The target is an OB-fold protein from Pseudomonadota, possibly one domain of a longer chain, and the starting binder is a 117-residue nanobody. All structures and outcomes here come from computational prediction rather than measurement, so real binding may differ.

Target: MSGDTLLPFAEGIFTGDGTITELVGSLCTACGAQHFPARTHCPDDMTETETVNLGGSGTLYSATVIRTKPPFGLPAPYAVGYVDLDAHPLRIFMLLDPAHTEDFRIGMPLDLRSGALGVGLGGEPCIRPYFTPALKD

Starting nanobody: QVQLAESGGGLVQPGGSLRLSCSASGGDFIIQDAGWYRQAPGKQRELVASITSAFGIRTNYADSVKGRFTISRDNVEKRVYLEMNNLKPEDTAVYYCNAVALFLEYWGQGTQVTVSS

This is the structural model for those sequences.
Amino acid sequence: MSGDTLLPFAEGIFTGDGTITELVGSLCTACGAQHFPARTHCPDDMTETETVNLGGSGTLYSATVIRTKPPFGLPAPYAVGYVDLDAHPLRIFMLLDPAHTEDFRIGMPLDLRSGALGVGLGGEPCIRPYFTPALKD
Amino acid sequence: QVQLAESGGGLVQPGGSLRLSCSASGGDFIIQDAGWYRQAPGKQRELVASITSAFGIRTNYADSVKGRFTISRDNVEKRVYLEMNNLKPEDTAVYYCNAVALFLEYWGQGTQVTVSS
Repeated sequence: MSGDTLLPFAEGIFTGDGTITELVGSLCTACGAQHFPARTHCPDDMTETETVNLGGSGTLYSATVIRTKPPFGLPAPYAVGYVDLDAHPLRIFMLLDPAHTEDFRIGMPLDLRSGALGVGLGGEPCIRPYFTPALKD
Repeated sequence: QVQLAESGGGLVQPGGSLRLSCSASGGDFIIQDAGWYRQAPGKQRELVASITSAFGIRTNYADSVKGRFTISRDNVEKRVYLEMNNLKPEDTAVYYCNAVALFLEYWGQGTQVTVSS
């Protein structure tokens, strides 16, 4: 039916209007540590955090293809990996684009994208962010 | 939905030992990072120990527990442990498991540890 609108799989994880997708993390106001997913309190000192835009570009540090039962309706096989964010000194664990599961290489530049993928916490269809190989420059 | 459950708390005499366990339920997933935190009455919640994976497996401990407590993880059982030795009255607190899994942060409801003669 027309009018069905997909929601993000979880609140506070990413922003975007379909053109630009960026991650939302946390910044500890006491020690400067950054985290993704955002933590409401700094895990090191329990200081309340502020949200911070972490951007949408990174460099692949490692990737793993998972061929067993995927969570949340994700395809099998699917890829996950650690990504070094380009604009922040932070390495995060993220879903990698299932359309490119066999294409990821360590050191590859990545762009963040969002789209319909899998299901949310309540089993509903959702929008989910993932890193995909960056188009060349 | 993913839920964390702590177990292994209780009453113990000073110098004694306890092993806390944290289990995750609600799906098949990889625990990325985990930690144990504690909160004594009237005090802020504080980090006790953490284990992270982004830069290789690393552990971190609060100075007050270093050398006495050990965090570990069982990948097969999807559990996180805190082995507490040489317990002291100041270790009395509610202990909380914290984990990051499937891109979200989770907290357990806590387990009481009381160190008293």

Residues are numbered sequentially along each chain, not by an antibody scheme. The nanobody's CDR3 spreads across several target loops and lays F103 on the strand residues F93, M94 and L95. CDR1 also reaches the target's F93, while CDR2 rests on Y82 and R91. The nanobody's framework takes part too, with Y37 and R45 meeting the target loop that carries P43 and M46.

What does F103R do in the middle of CDR3? The phenylalanine lies on the target's F93, M94 and L95. The variant ranks lower than the start, and the arginine has no reliably predicted position. A positive charge may be unwelcome on this greasy patch, with the target's R128 nearby.

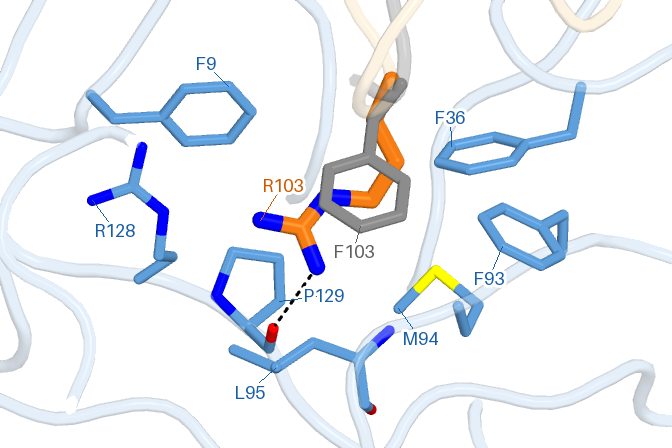
F103R near target F93, M94, L95 and R128, with the old side chain in gray, the new one in orange and target residues in blue. These views use one predicted model apiece and draw its polar contacts as dashes; only those that persist from model to model count as bonds in the text.

How does F55L fare in CDR2, where the ring leans on the target's R91? It is predicted to be neutral. Leucine keeps no stable contact, while the binder's R58 gains a salt bridge to target D44 and its V100 meets target R39. Either the ring contributes little or those gains offset its loss.

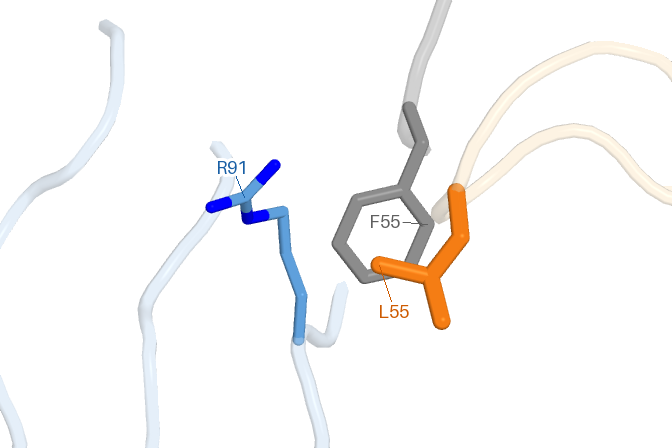
F55L beside the target's R91.

What about I30F, at a CDR1 position with no persistent target contact? The ranking hardly moves. Phenylalanine finds no lasting partner either, so its extra surface seems to go unused.

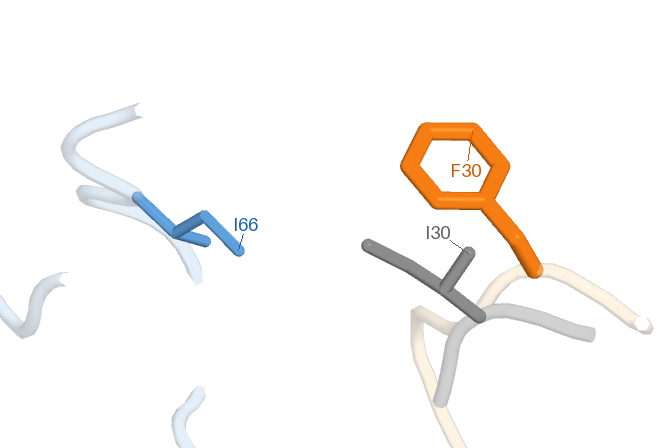
I30F with the target's I66.

What happens with S53A/L104I? In CDR2, S53 grazes the target's Y82, and in CDR3, L104 sits against F9, A10 and I13. The pair is a predicted loss. A53 has no steady contact, and I104 keeps target F9 but trades A10 and I13 for L121. Branching close to the backbone may fit poorly here, though the lost serine could also be responsible.

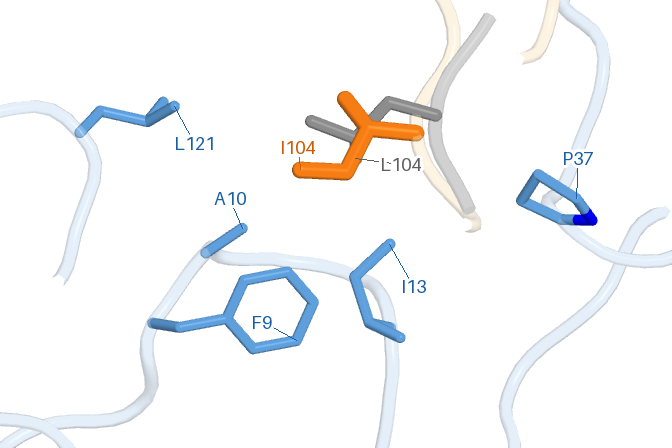
L104I among target F9, A10, I13 and L121.

How does I30L/E105N compare? I30 has no regular partner, while E105 in CDR3 forms a salt bridge with the target's R39. This variant is predicted to boost binding and becomes the running best. L30 makes no steady contact, but N105 hydrogen-bonds to the backbone of target A38. The binder's Y37 and L47 also settle against target H41, while its F55 leaves R91. A short amide may suit this loop better than a longer acid, although the two substitutions are not separated here.

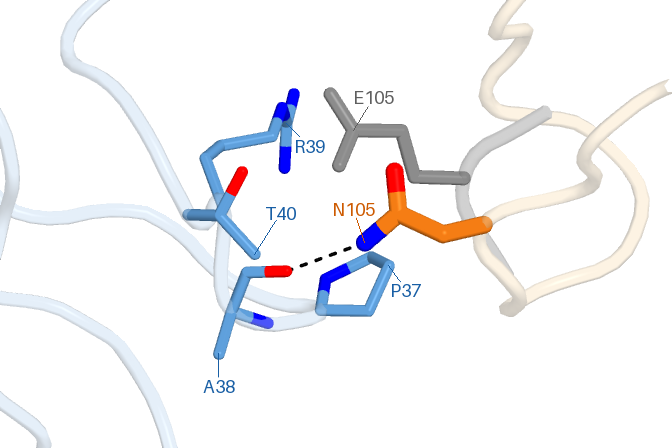
E105N along target P37, A38, R39 and T40.

What comes of L104A, which trims a side chain now touching the target's F9 and I13? It ranks higher and is carried forward. Alanine contacts target L121, and the binder's F103 picks up F9, its Y106 reaches F72, and its N60 hydrogen-bonds to D44. Removing the leucine may let neighboring residues settle differently.

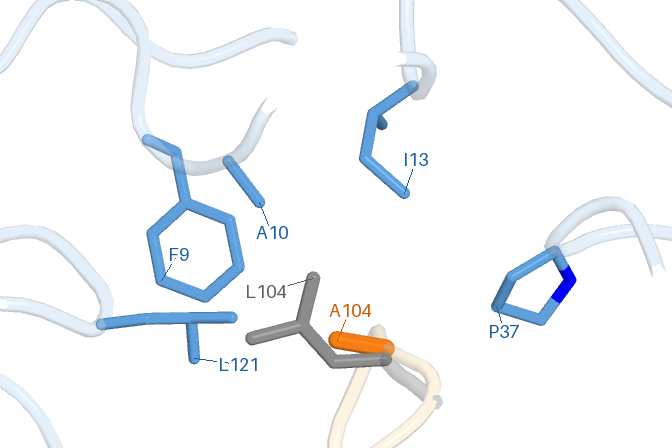
L104A with target F9, I13 and L121.

What does one hydroxyl change in F103Y? The ring currently contacts target F9, V80, F93, M94 and L95. The substitution is predicted to be deleterious. Tyrosine hydrogen-bonds to the backbone of target P129 and touches R128, but leaves V80 and F93. The binder's Y37 and N60 also lose hydrogen bonds to target T40 and D44, so accommodating the hydroxyl may cost more than it returns.

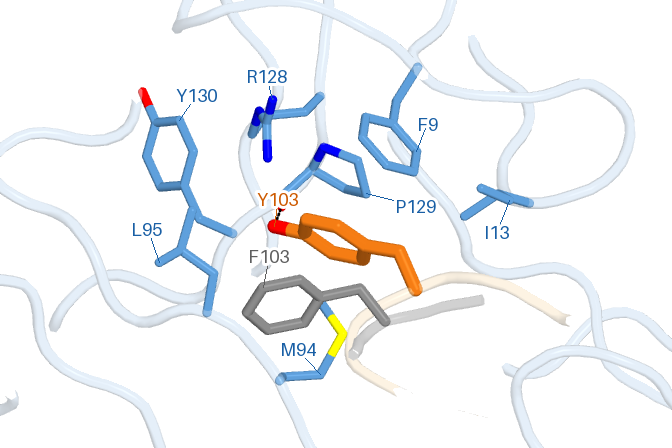
F103Y near target M94, L95, R128 and P129.

Where does S50T/L102I land? S50 in CDR2 rests on the target's P43 and hydrogen-bonds to its backbone, while L102 in CDR3 only brushes F72. The result is a poorer predicted binder. T50 keeps the hydrogen bond but not the snug contact, I102 only skims target P71, F72 and F93, and the binder's N60 leaves D44. Either newly branched side chain could be the awkward one.

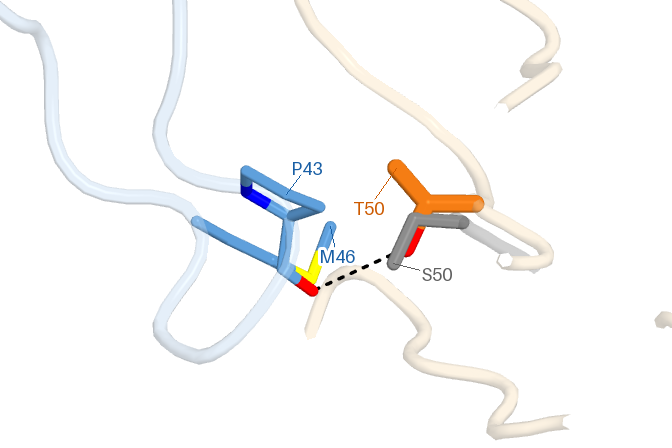
S50T beside target P43 and M46.

What if S50F puts a ring in place of that serine on the target's P43? It ranks lower. Phenylalanine still touches the proline but cannot make the hydrogen bond, and the binder's T52 loses its own contact with P43. The site appears to suit a small polar group.

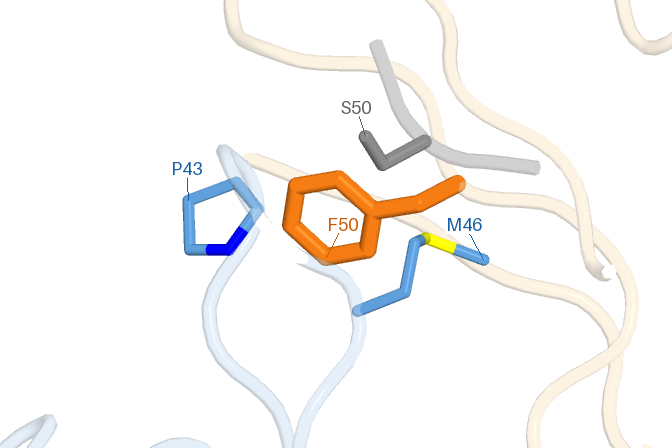
S50F with target P43 and M46.

How does T52V affect this other CDR2 contact with the target's P43? The prediction is essentially unchanged, and the running best stays. Valine has nearly the shape of threonine and still rests on the proline, suggesting that the hydroxyl here is dispensable.

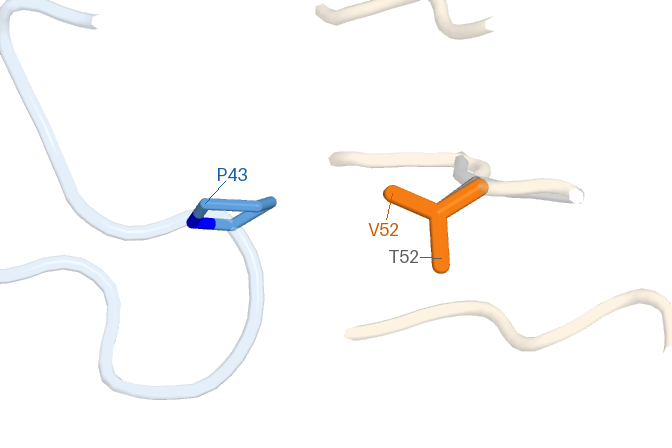
T52V next to the target's P43.

What follows from T52S/N105Q? T52 lies against target P43, and N105 bonds to the backbone of A38. Together the substitutions are predicted to diminish binding. S52 barely reaches the proline, the binder's S50 loses its hold there, and the longer Q105 bonds to target T40 instead. Either the missing methyl or the displaced amide could account for the drop.

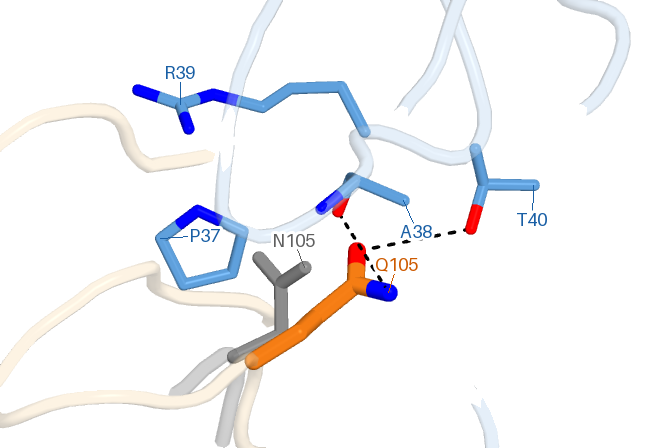
N105Q along target P37, A38, R39 and T40.

How does A104F fare, with a large ring replacing the methyl that touches target L121? It ranks about level with the running best and is not kept. F104 covers target F9, A10, I13 and L121, while the binder's F103 gives up F9. Since both alanine and phenylalanine do well, size alone cannot explain the preferences at this position.

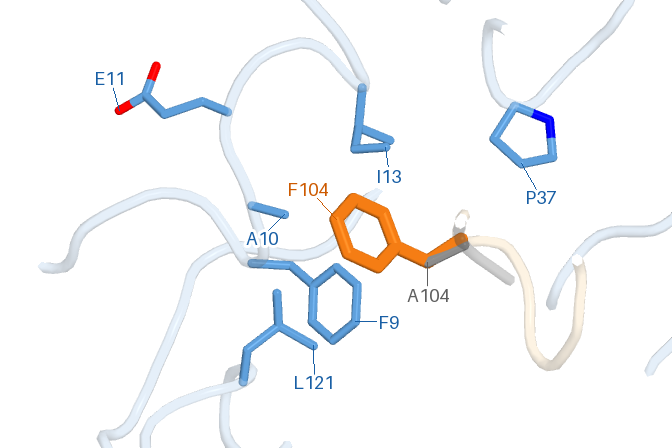
A104F among target F9, A10, I13 and L121.

What is the effect of V100Q/N105W in CDR3? V100 contacts the target's R39, and N105 bonds to the A38 backbone. No clear change in binding is predicted. Q100 only grazes target F36 and P37, while W105 lies against P37 and R39 and hydrogen-bonds to the P37 backbone. Tryptophan may stand in for asparagine as a donor to this loop, though opposing effects could be canceling.

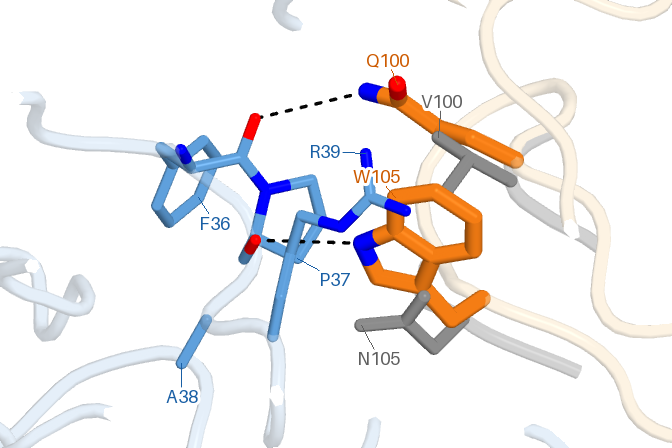
V100Q and N105W with target F36, P37, A38 and R39.

And S50A/N105E, which changes two residues that bond to the target backbone, at P43 and A38 respectively? This is a large predicted loss. A50 still touches the proline but has no hydroxyl, and E105 merely skims target P37 through T40 without recovering its original salt bridge. Losing both backbone hydrogen bonds is a plausible cause.

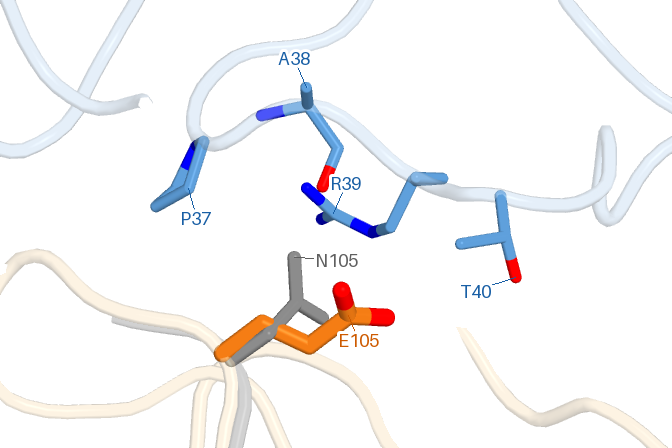
N105E, from S50A/N105E, beside target P37, A38, R39 and T40.

What does N105E do alone to the position that bonds to target A38? It ranks lower, though less severely than the pair. Glutamate again only brushes the loop and, unlike asparagine, cannot donate a hydrogen bond to a backbone carbonyl. This supports a role for N105 in the earlier gain, and implies that S50A carries a cost of its own.

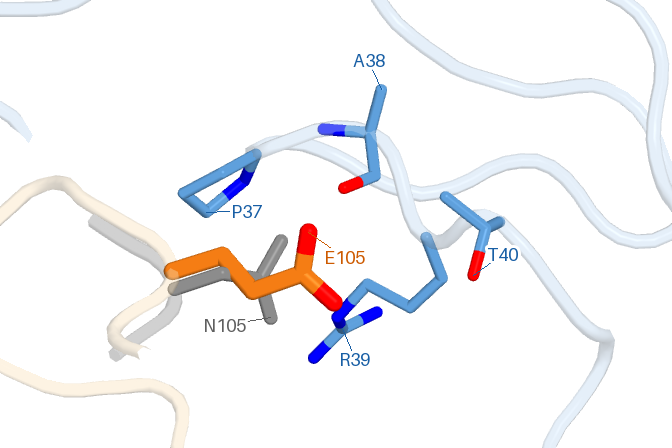
N105E with target P37, A38, R39 and T40.

How does D33Y/Y106L turn out? D33 in CDR1 forms a salt bridge with the target's R39, and Y106 in CDR3 touches F72 and L121. The variant is a poorer predicted binder. Y33 lies against target R39 and P43 without the charge pairing, and L106 keeps only L121. Each gives up an interaction, so neither can be singled out.

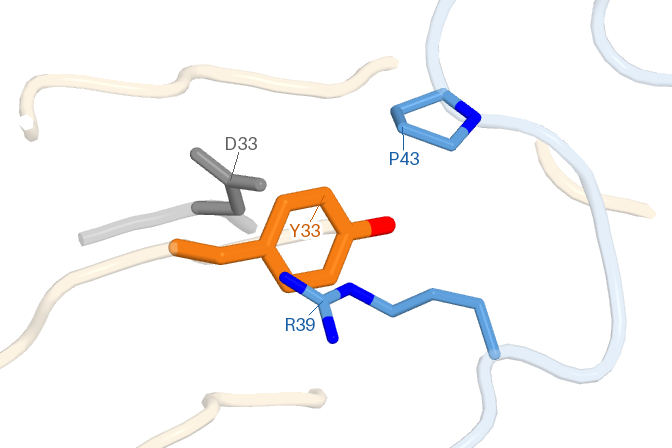
D33Y near target R39 and P43.

What happens when F103E places an acid where the ring contacts target F9, V80, F93, M94 and L95? The substitution is predicted to be beneficial and joins the running best. Glutamate forms a salt bridge with target R128, hydrogen-bonds to the L95 backbone, and lies against F36, M94 and L95. In CDR1, the binder's D28 gains hydrogen bonds to target T68 and K69, although some polar contacts with the T40 to D44 stretch disappear. The greasy patch offers polar partners that a carboxylate can probably satisfy, which also fits arginine's lower ranking here.

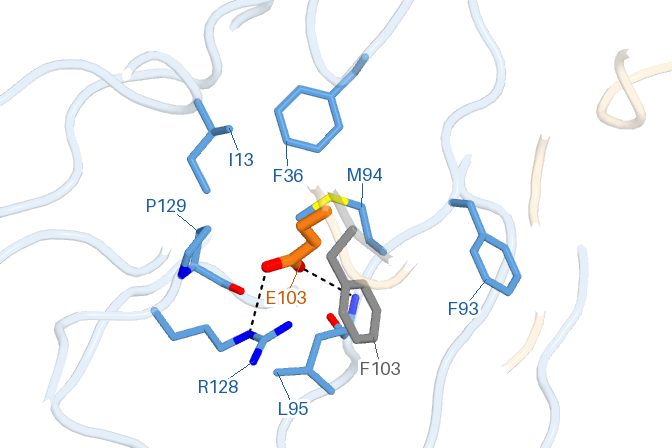
F103E among target F36, M94, L95 and R128.

What does F55R/L102V do? F55 is back on the target's R91, and L102 now contacts P71, F72 and Y78, with its backbone bonded to R128. The variant ranks far lower. R55 has no stable partner, V102 touches only target F93, and the binder's D28 loses T68 and K69. Repulsion from R91 and valine's shorter reach could both contribute.

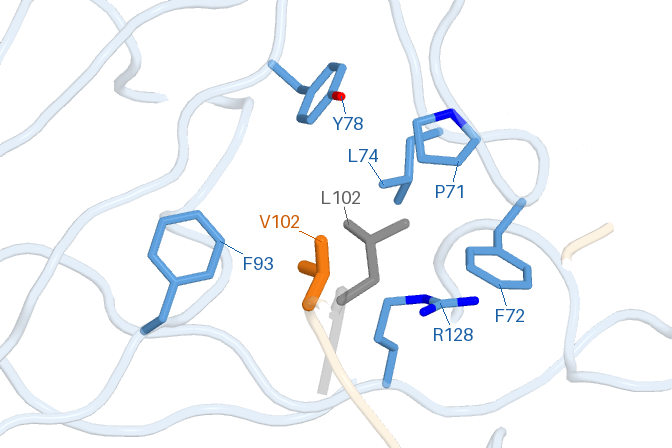
L102V with target P71, F72, Y78, F93 and R128.

The best design overall is I30L/F103E/L104A/E105N. It ranks far higher than the start, and its interface is predicted with confidence.

Final nanobody: QVQLAESGGGLVQPGGSLRLSCSASGGDFLIQDAGWYRQAPGKQRELVASITSAFGIRTNYADSVKGRFTISRDNVEKRVYLEMNNLKPEDTAVYYCNAVALEANYWGQGTQVTVSS

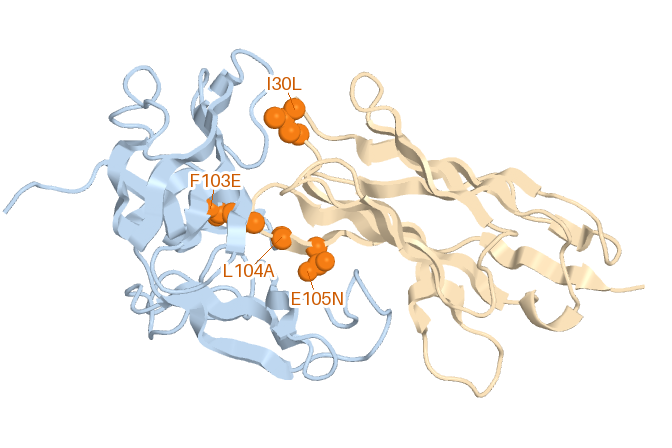
The final complex, with the target in pale blue, the binder in pale orange and side chains that differ from the start as orange spheres.

The predictions favor a binder that meets this target's backbone and arginines with well-placed polar groups. Binder position 103 does best with glutamate, which engages target R128 and the L95 backbone. Position 105 suits a hydrogen-bond donor that reaches the backbone around target P37 and A38, as asparagine does, and position 50 suits a serine bonded to the P43 backbone.

Around these, the favored design keeps L102 against target P71, F72 and Y78, Y106 against F72 and L121, and D33 paired with R39, although these were only changed in pairs. Its Y37 and L47 rest on target H41, and its D28 holds T68 and K69. Position 104 accepts alanine or phenylalanine, and position 52 threonine or valine.

The predictions disfavor arginine or tyrosine at binder position 103, glutamate at 105, and a ring or a missing hydroxyl at 50. Isoleucine or valine at 102 and arginine at 55 also warrant caution, since they appear only in lower-ranking pairs.